# Designing an antibody Fv against a DUF1889 family protein

Target, a DUF1889 family protein from Pseudomonadota: MNLILEKSLDILSSVVNVSTGLAHPLDESKAKELFKALYKYGVPLKVDEVYSLAIERSWSDHHAKELSKIAEKIGNGRRVQIKYPRNWGEITVKRIIAELG

Starting Fv, numbered sequentially along each chain: VH: DVQLQESGPSLVKPSQTLSLTCSVTGDSVTRRYWSWIRKFPGNRLEYMGFVYNKENIYYNPSLKSRISITRDTSKNQYYLDLNSVTTEDTATYYCANRSGQYWGQGTLVTVSA VL: DIVLTQSPATLSVTPGNSVSLSCRASQSVIIYLHWYQQKSHESPRLLIKYISTLESGIPSRFSGSGSGTDFTLSINSVETEDFGMYFCQQSLTEPYTFGGGTKLEIK

A model of the two together, with the target as the first chain:
């Protein structure tokens, strides 16, 4: 059951421009912040599921692969630097947990 | 382009198992969440369940004891098995990806003695 | 289970006129409300996802609005190809559920 991951990716998809991404690299800072919060709350970051959920949300193949690489690094306990140190990811995960009851 | 095609029997007897196949072309069955949806006479739609892998499967509780959804990555197919059918299971059965972007054409299954 | 109630059950319209179809949820579905069209002898077709996002390839005369529990599908200047069944669907929580449908027919 990956409801928290799924709803988190719904929110991420609404704030990251992934439909034009063949010409531009993925803006990774929001994704990194979100995945670190998910990891902190014990949500599994399975690479194949992250890729498939992104594809389901109309991400390009390229951006879905880049997203899954970020999930792999964070899910393996690797430290990843966040370019913009914000608490957006933690707030997002807390809201989703509260909504799911 | 992703295309889906249902196949299986059009007539099943009560108490038997309804078994359907969805053949997927244009994408790997491993890359999406895949669903079965049925439409009863009278235009009522029911979301039966979906499969991603063995650890990520959803079944509608109204069907939980009777339904199985599985996949075969080597054939690029996924399957519906519905046990102990009654005439109330007569419906058109659709395969689709979970977000509803791609659908098969639907197959009418009649449950009758 | 979240019950989706669609009204009216049948809507008769002359081509060229505009219509609105209602979907009400028994509890909030937040943004997780989608609209499908199904014509006779065809499979369902996704029109609108997440209340108001038009699916690729869907004509701009279709639009969605609403929030929480009350949602509307609008069709500006109905064309003859638009007649058929319309269903709302929620994906907030399992079991995913469909509304009972609205039949759009020629007046």
């Amino acid at each position: 059951m990956n409801l928290i991951l799924e709803k988190s990716l719904d929110i991420l998809s609404s704030v990251v421009n992934v439909s034009t991404g063949l010409a531009h690299p993925l803006d990774e800072s929001k994704a990194k912040e979100l995945f670190k919060a998910l990891y902190k709350y014990g949500v599994p970051l399975k690479v194949d599921e992250v890729y498939s959920l992104a594809i389901e949300r109309s991400w390009s193949d390229h951006h879905a692969k880049e997203l899954s690489k970020i999930a792999e690094k964070i899910g393996n306990g690797r430290r990843v630097q966040i370019k913009y140190p914000r608490n957006w990811g933690e707030i997002t995960v807390k809201r989703i947990i509260a909504e799911l009851g | 382009d992703v295309q889906l095609q249902e196949s299986g029997p059009s007539l099943v007897k009560p108490s038997q198992t309804l078994s359907l196949t969805c053949s997927v072309t244009g994408d790997s069955v491993t890359r999406r969440y895949w669903s079965w949806i049925r439409k009863f006479p009278g235009n009522r739609l029911e979301y039966m369940g979906f499969v991603y892998n063995k650890e990520n499967i959803y079944y509608n509780p109204s069907l939980k004891s009777r339904i199985s959804i599985t996949r075969d990555t080597s054939k690029n197919q996924y399957y519906l098995d519905l046990n102990s059918v009654t005439t109330e299971d007569t419906a058109t059965y659709y395969c689709a990806n979970r977000s509803g972007q791609y659908w098969g054409q639907g197959t009418l299954v009649t449950v009758s003695a | 289970d979240i019950v989706l109630t669609q009204s009216p059950a049948t809507l008769s319209v002359t081509p060229g006129n505009s219509v609105s179809l209602s979907c009400r949820a028994s509890q909030s579905v937040i943004i997780y409300l989608h609209w499908y069209q199904q014509k006779s002898h065809e499979s369902p077709r996704l029109l609108i996802k997440y209340i108001s996002t038009l699916e690729s390839g869907i004509p701009s005369r279709f639009s969605g609005s609403g929030s929480g529990t009350d949602f509307t599908l609008s069709i500006n200047s109905v064309e003859t190809e638009d007649f058929g069944m319309y269903f709302c669907q929620q994906s907030l929580t399992e079991p995913y559920t469909f509304g009972g449908g609205t039949k759009l027919e020629i007046k």

All structures and binding effects here are computed predictions, not measurements.

## The heavy and light loops around target S52 and D10

What follows from Y to L at heavy position 52, S to D at heavy 99 and Y to Q at light 32? Heavy Y52 touches target E49 and hydrogen-bonds to D48 and S52, heavy S99 meets target E56, and light Y32 lies against target K7 and D10, hydrogen-bonding to the latter.

The mutant is predicted to diminish binding greatly. No reliable pose emerges, and no single substitution can be blamed. The starting Fv remains the working design, the reference that only a predicted gain replaces.

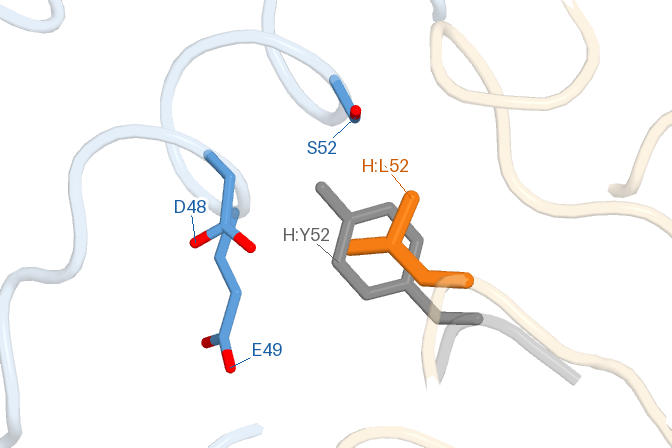
Y to L at heavy 52, old side chain gray and new orange, with target D48, E49 and S52 in blue. The close-ups each come from a single predicted structure, whose polar contacts are dashed; some don't hold up in repeat predictions, and the text doesn't count them.

What if Y to L at heavy position 52 comes instead with Y to R at light 96, where the tyrosine has no stable contact?

This pair is predicted to boost binding and enters the working design. Heavy L52 rests on target E49 and S52, light R96 grazes target E6, and heavy R31 and R32 gain contact with target I55, although light K49 loses its bond to target S58. A snugger heavy-chain fit may be responsible, but neither substitution is isolated.

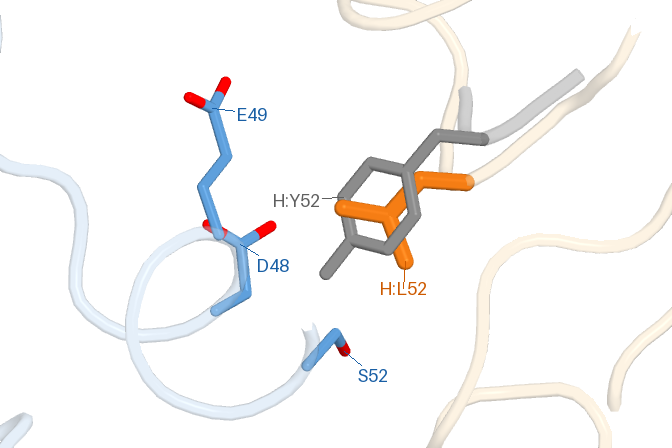
Y to L at heavy 52, with target D48, E49 and S52.

How do L to T at heavy position 52, E to D at heavy 55 and Y to N at light 50 fare? In order, the old residues touch target E49 and S52, form a salt bridge with target K46, and hydrogen-bond to target D10.

They are predicted to be strongly deleterious. The complex cannot be modelled reliably, but the shorter side chains may fail to reach their partners.

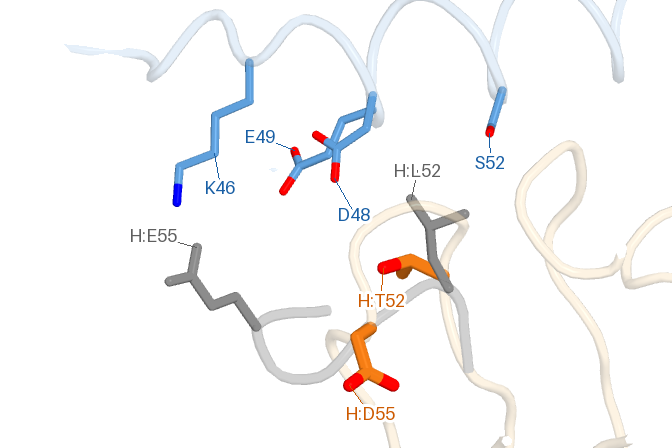
L to T at heavy 52 and E to D at heavy 55, overlaid on the earlier pose with target K46, D48, E49 and S52.

What about R to D at heavy position 31, R to K at heavy 98 and K to Q at light 49? Heavy R31 contacts target Y51, S52 and I55 and pairs with D61. Heavy R98 bridges target E6 and E56, while light K49 brushes target S58.

A large loss of binding is predicted, with no dependable pose. Placing an aspartate near target D61 plausibly contributes by turning attraction into repulsion.

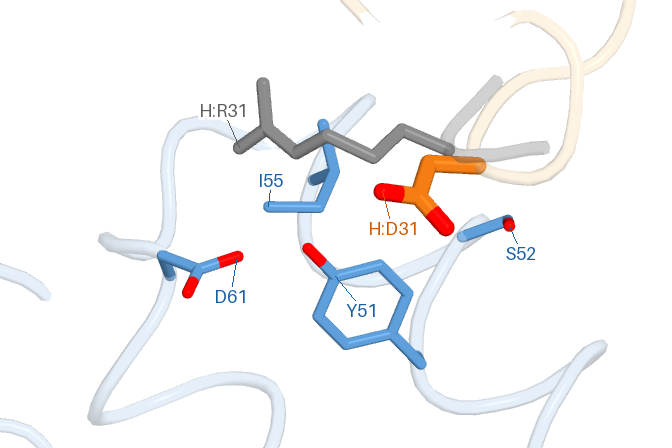
R to D at heavy 31, overlaid on the earlier pose with target Y51, S52, I55 and D61.

Light Y32 lies against target K7 and hydrogen-bonds to D10. What does Y to F at light position 32 do alone?

It is predicted to diminish binding sharply, leaving the pose uncertain. Phenylalanine keeps the ring and lacks only the hydroxyl, which suggests that the bond to target D10 matters.

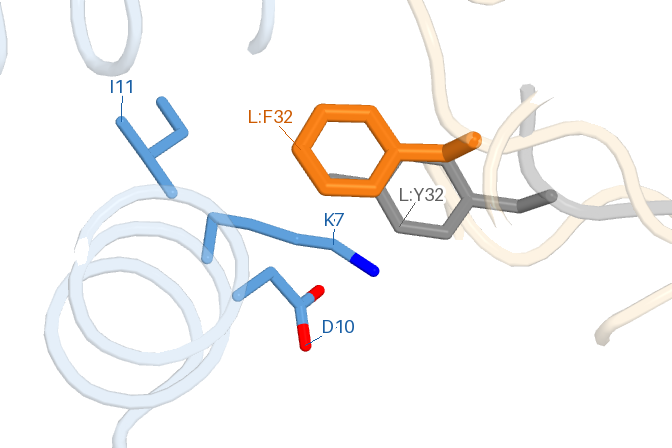
Y to F at light 32, with target K7, D10 and I11.

## The surface around target E49, L53 and E56

What comes of Y to M at heavy position 33, L to F at heavy 52 and Y to F at light 50? Heavy Y33 covers target S52, L53 and E56, heavy L52 meets target E49 and S52, and light Y50 hydrogen-bonds to target D10.

The combination is predicted to be deleterious. Heavy M33 reaches target M1 and heavy F52 adds target D48, but both light-chain hydrogen bonds to target D10 vanish, as does the bridge from heavy R98 to target E56. The new contacts apparently cannot repay those polar losses.

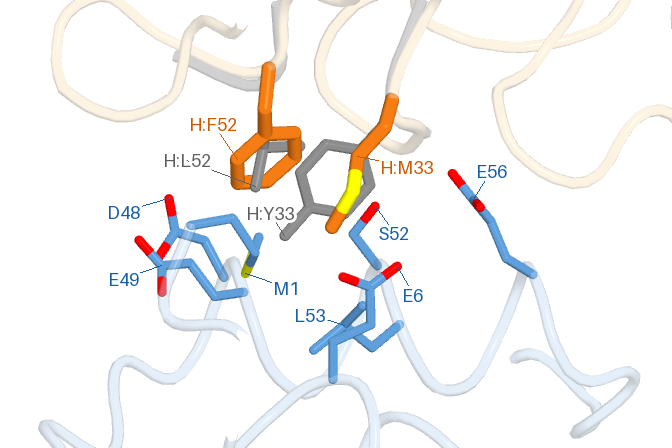
Y to M at heavy 33 and L to F at heavy 52, with target M1, D48, E49, S52, L53 and E56.

How does Y to D at heavy position 33 fare, replacing the ring that covers target S52, L53 and E56?

It is predicted to be severely deleterious, and no trustworthy pose results. Aspartate probably sacrifices nonpolar contact with target L53 while bringing negative charge near E56.

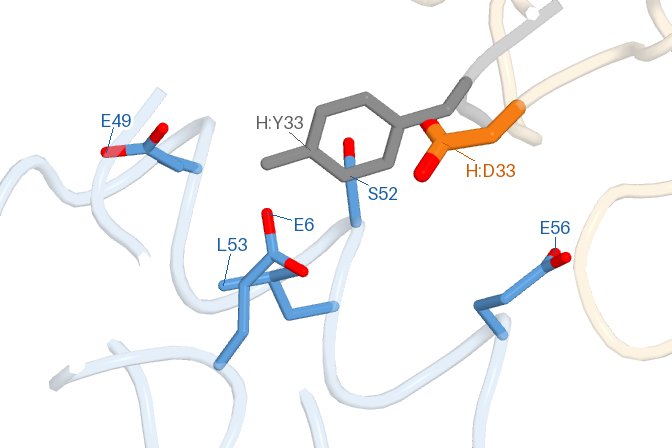
Y to D at heavy 33, with target S52, L53 and E56.

Heavy N56 hydrogen-bonds to target E49. What is the effect of N to S at heavy position 56?

The substitution is predicted to be beneficial and is carried forward. Serine keeps the bond and also nestles against target E49, while heavy L52 gains target D48. The smaller side chain may allow a closer approach, outweighing the lost salt bridge between heavy E55 and target K46.

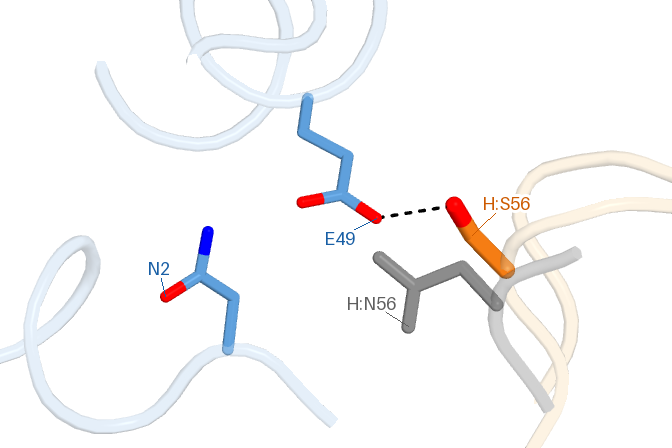
N to S at heavy 56, with target N2 and E49.

What happens with R to T at heavy position 31 and R to Y at heavy 98? The first arginine contacts target Y51, S52 and I55, and the second bridges target E6 and E56.

Together they are predicted to diminish binding greatly. Without a reliable pose, the likely reason is that two positive charges are removed opposite an acidic surface.

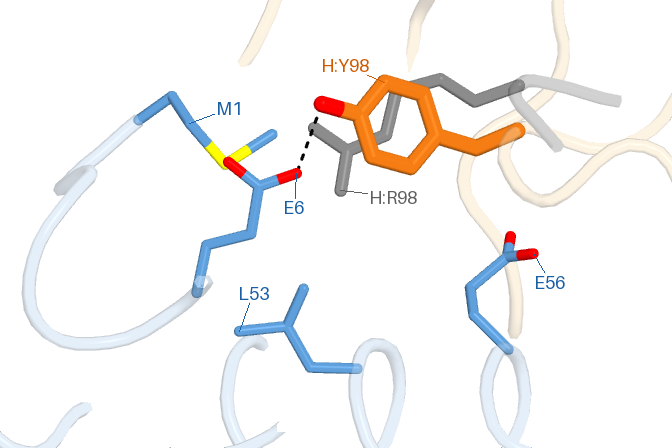
R to Y at heavy 98, with target M1, E6, L53 and E56.

## Contacts near the target's termini

Heavy F50 rests on target M1, and light R96 grazes target E6. What follows from F to V at heavy position 50 with R to K at light 96?

The mutant is predicted to be roughly neutral and is not kept. Neither new residue holds a contact, but heavy Y58 now meets target M1, perhaps compensating.

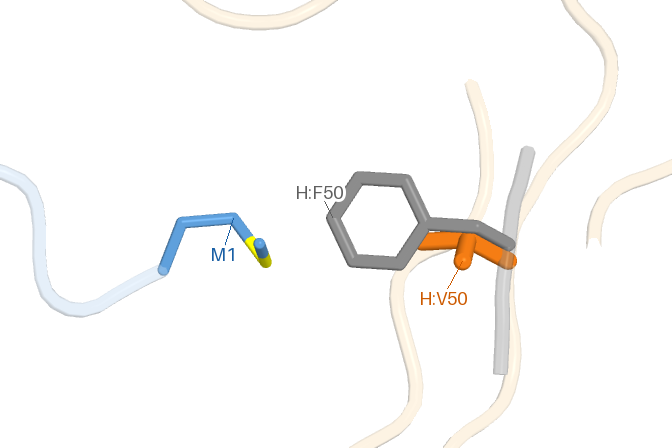
F to V at heavy 50, with target M1.

What about S to D at heavy position 99, I to V at light 30 and Y to F at light 32? The first two residues skim target E56 and E99 respectively, and the tyrosine engages target K7 and D10.

This set is predicted to be strongly deleterious, with no credible pose. Removing the tyrosine hydroxyl had a similar effect alone, so little can be inferred about the other substitutions.

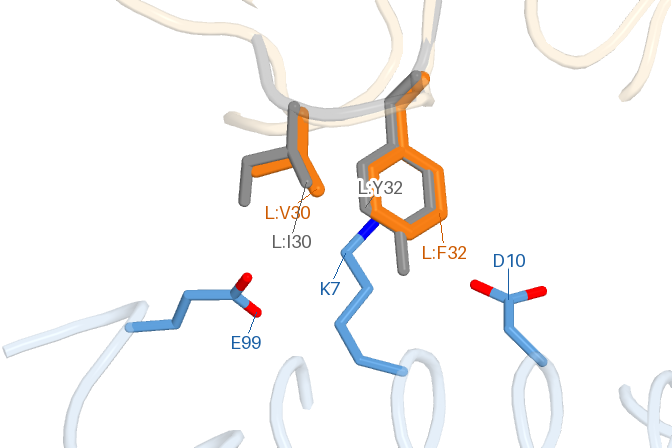
Y to F at light 32 and I to V at light 30, overlaid on the earlier pose with target K7, D10 and E99.

Light I30 only brushes target E99. What does I to R at light position 30 do?

Predicted binding is essentially unchanged, so isoleucine stays. Arginine forms a salt bridge with target E99, but the cost of shedding water and fixing a flexible side chain may cancel the gain.

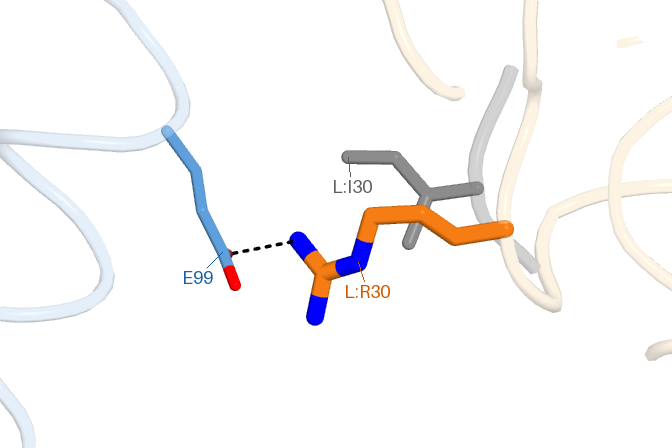
I to R at light 30, with target E99.

How does Y to R at light position 32 fare, where tyrosine lies on target K7 and hydrogen-bonds to D10?

It is predicted to diminish binding, though less than phenylalanine did. Arginine bridges target E6 and D10 but loses the contact with K7 and approaches the positive target R57. A polar partner for D10 seems to replace only part of what tyrosine offers.

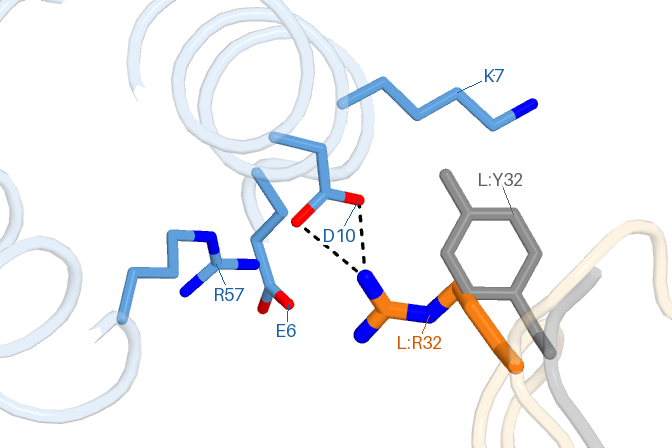
Y to R at light 32, with target E6, K7, D10 and R57.

Heavy R98 pairs with target E6 and E56, close to target R57. What results from R to Q at heavy position 98?

A steep drop in binding is predicted. Glutamine only skims these residues, and new hydrogen bonds from heavy N97 and S99 to target E56 do not compensate. The salt bridges appear to matter far more than relieving repulsion from target R57.

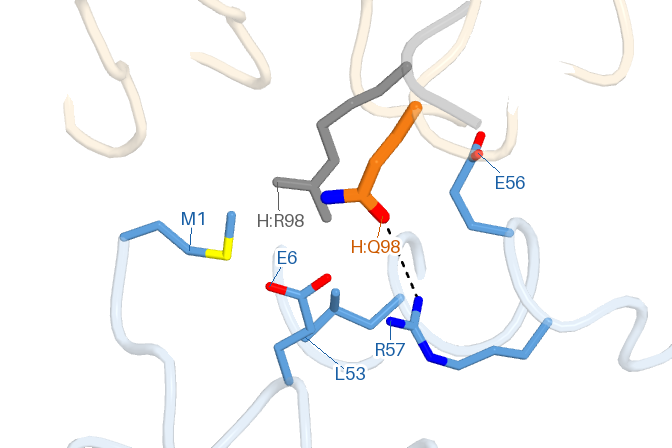
R to Q at heavy 98, with target E6, E56 and R57.

## Light CDR-L3 and the first two heavy loops

What do I to T at heavy position 57, T to G at light 93 and P to L at light 95 do? None of the old residues contacts the target consistently.

They are predicted to boost binding, and all join the working design. Only light G93 reaches the target, grazing L3. Elsewhere, light E94 meets target L3, heavy Y58 meets target M1 and the light L92 backbone bonds to target K7, while heavy N53 loses its bond to target D48. Altered loop shape could explain this, though no substitution can be credited alone.

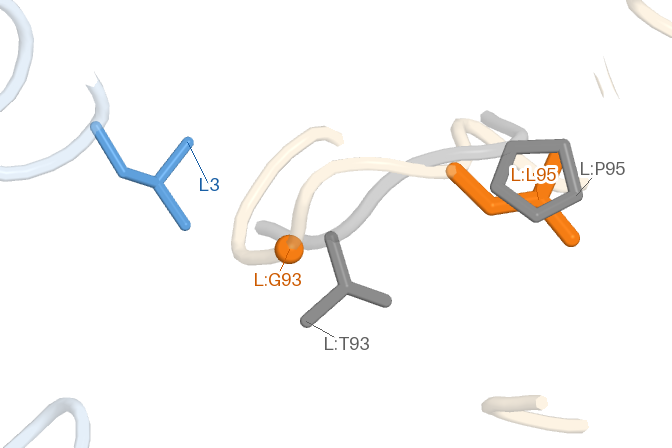
T to G at light 93 and P to L at light 95, with target L3.

What comes of R to F at heavy position 31, Y to D at light 50 and R to K at light 96? Heavy R31 engages target Y51, S52 and D61, light Y50 bonds to target D10, and light R96 brushes target E6.

The mutant is predicted to be deleterious. Heavy F31 retains only nonpolar contact with target Y51, and neither new light residue holds a contact. The missing polar links to target D61 and D10 probably contribute.

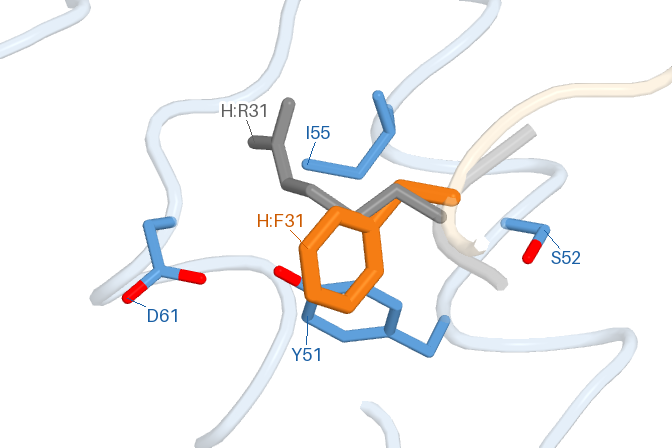
R to F at heavy 31, with target Y51, S52, I55 and D61.

How do R to H at heavy position 32, N to D at heavy 53 and L to Y at light 92 fare? The old residues respectively rest on target I55, graze target D48 and bond through the backbone to target K7.

They are predicted to diminish binding greatly. Heavy D53 bridges to target K46 and light Y92 leans on target K7, but heavy H32 only skims target I55. Heavy L52 loses contact with target D48, and light S91 loses its bond to target K7. These mixed changes do not fully explain so large an effect.

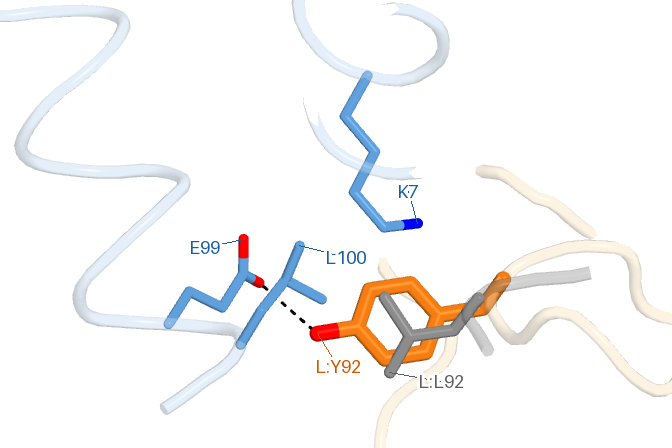
L to Y at light 92, with target K7, E99 and L100.

## The whole interface

The best design carries heavy L52, S56 and T57 with light G93, L95 and R96, and is predicted to bind far better than the starting Fv.

Its sequence: VH: DVQLQESGPSLVKPSQTLSLTCSVTGDSVTRRYWSWIRKFPGNRLEYMGFVLNKESTYYNPSLKSRISITRDTSKNQYYLDLNSVTTEDTATYYCANRSGQYWGQGTLVTVSA VL: DIVLTQSPATLSVTPGNSVSLSCRASQSVIIYLHWYQQKSHESPRLLIKYISTLESGIPSRFSGSGSGTDFTLSINSVETEDFGMYFCQQSLGELRTFGGGTKLEIK

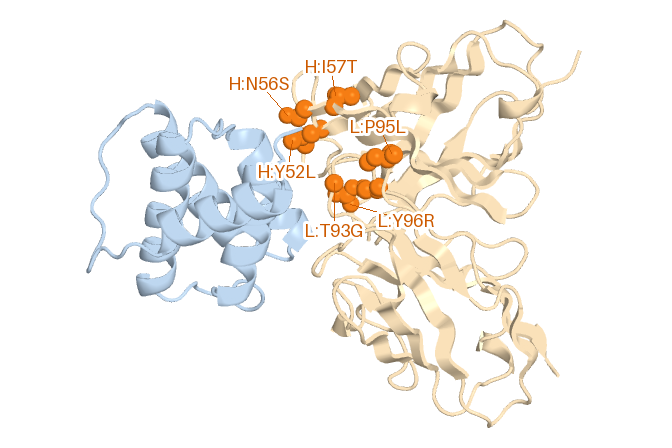
The final complex, with the target pale blue, the binder pale orange and substituted side chains as orange spheres.

The predictions favor arginine at heavy 98, between target E6 and E56, and tyrosine at light 32, offering a ring to target K7 and a hydroxyl to D10. They also favor tyrosine over aspartate at heavy 33, against target L53, and a small hydrogen-bonding serine at heavy 56, beside target E49.

With less certainty, since the substitutions came in groups, they favor arginine at heavy 31 for target Y51 and D61, tyrosine at light 50 for target D10, leucine at heavy 52 and the revised light CDR-L3. Heavy 50 and light 30 appear more tolerant.

They disfavor placing acidic side chains against the target's acidic patches, removing the hydroxyls that face target D10, and trading established polar bonds for bulk. An extra salt bridge alone does not guarantee better predicted binding.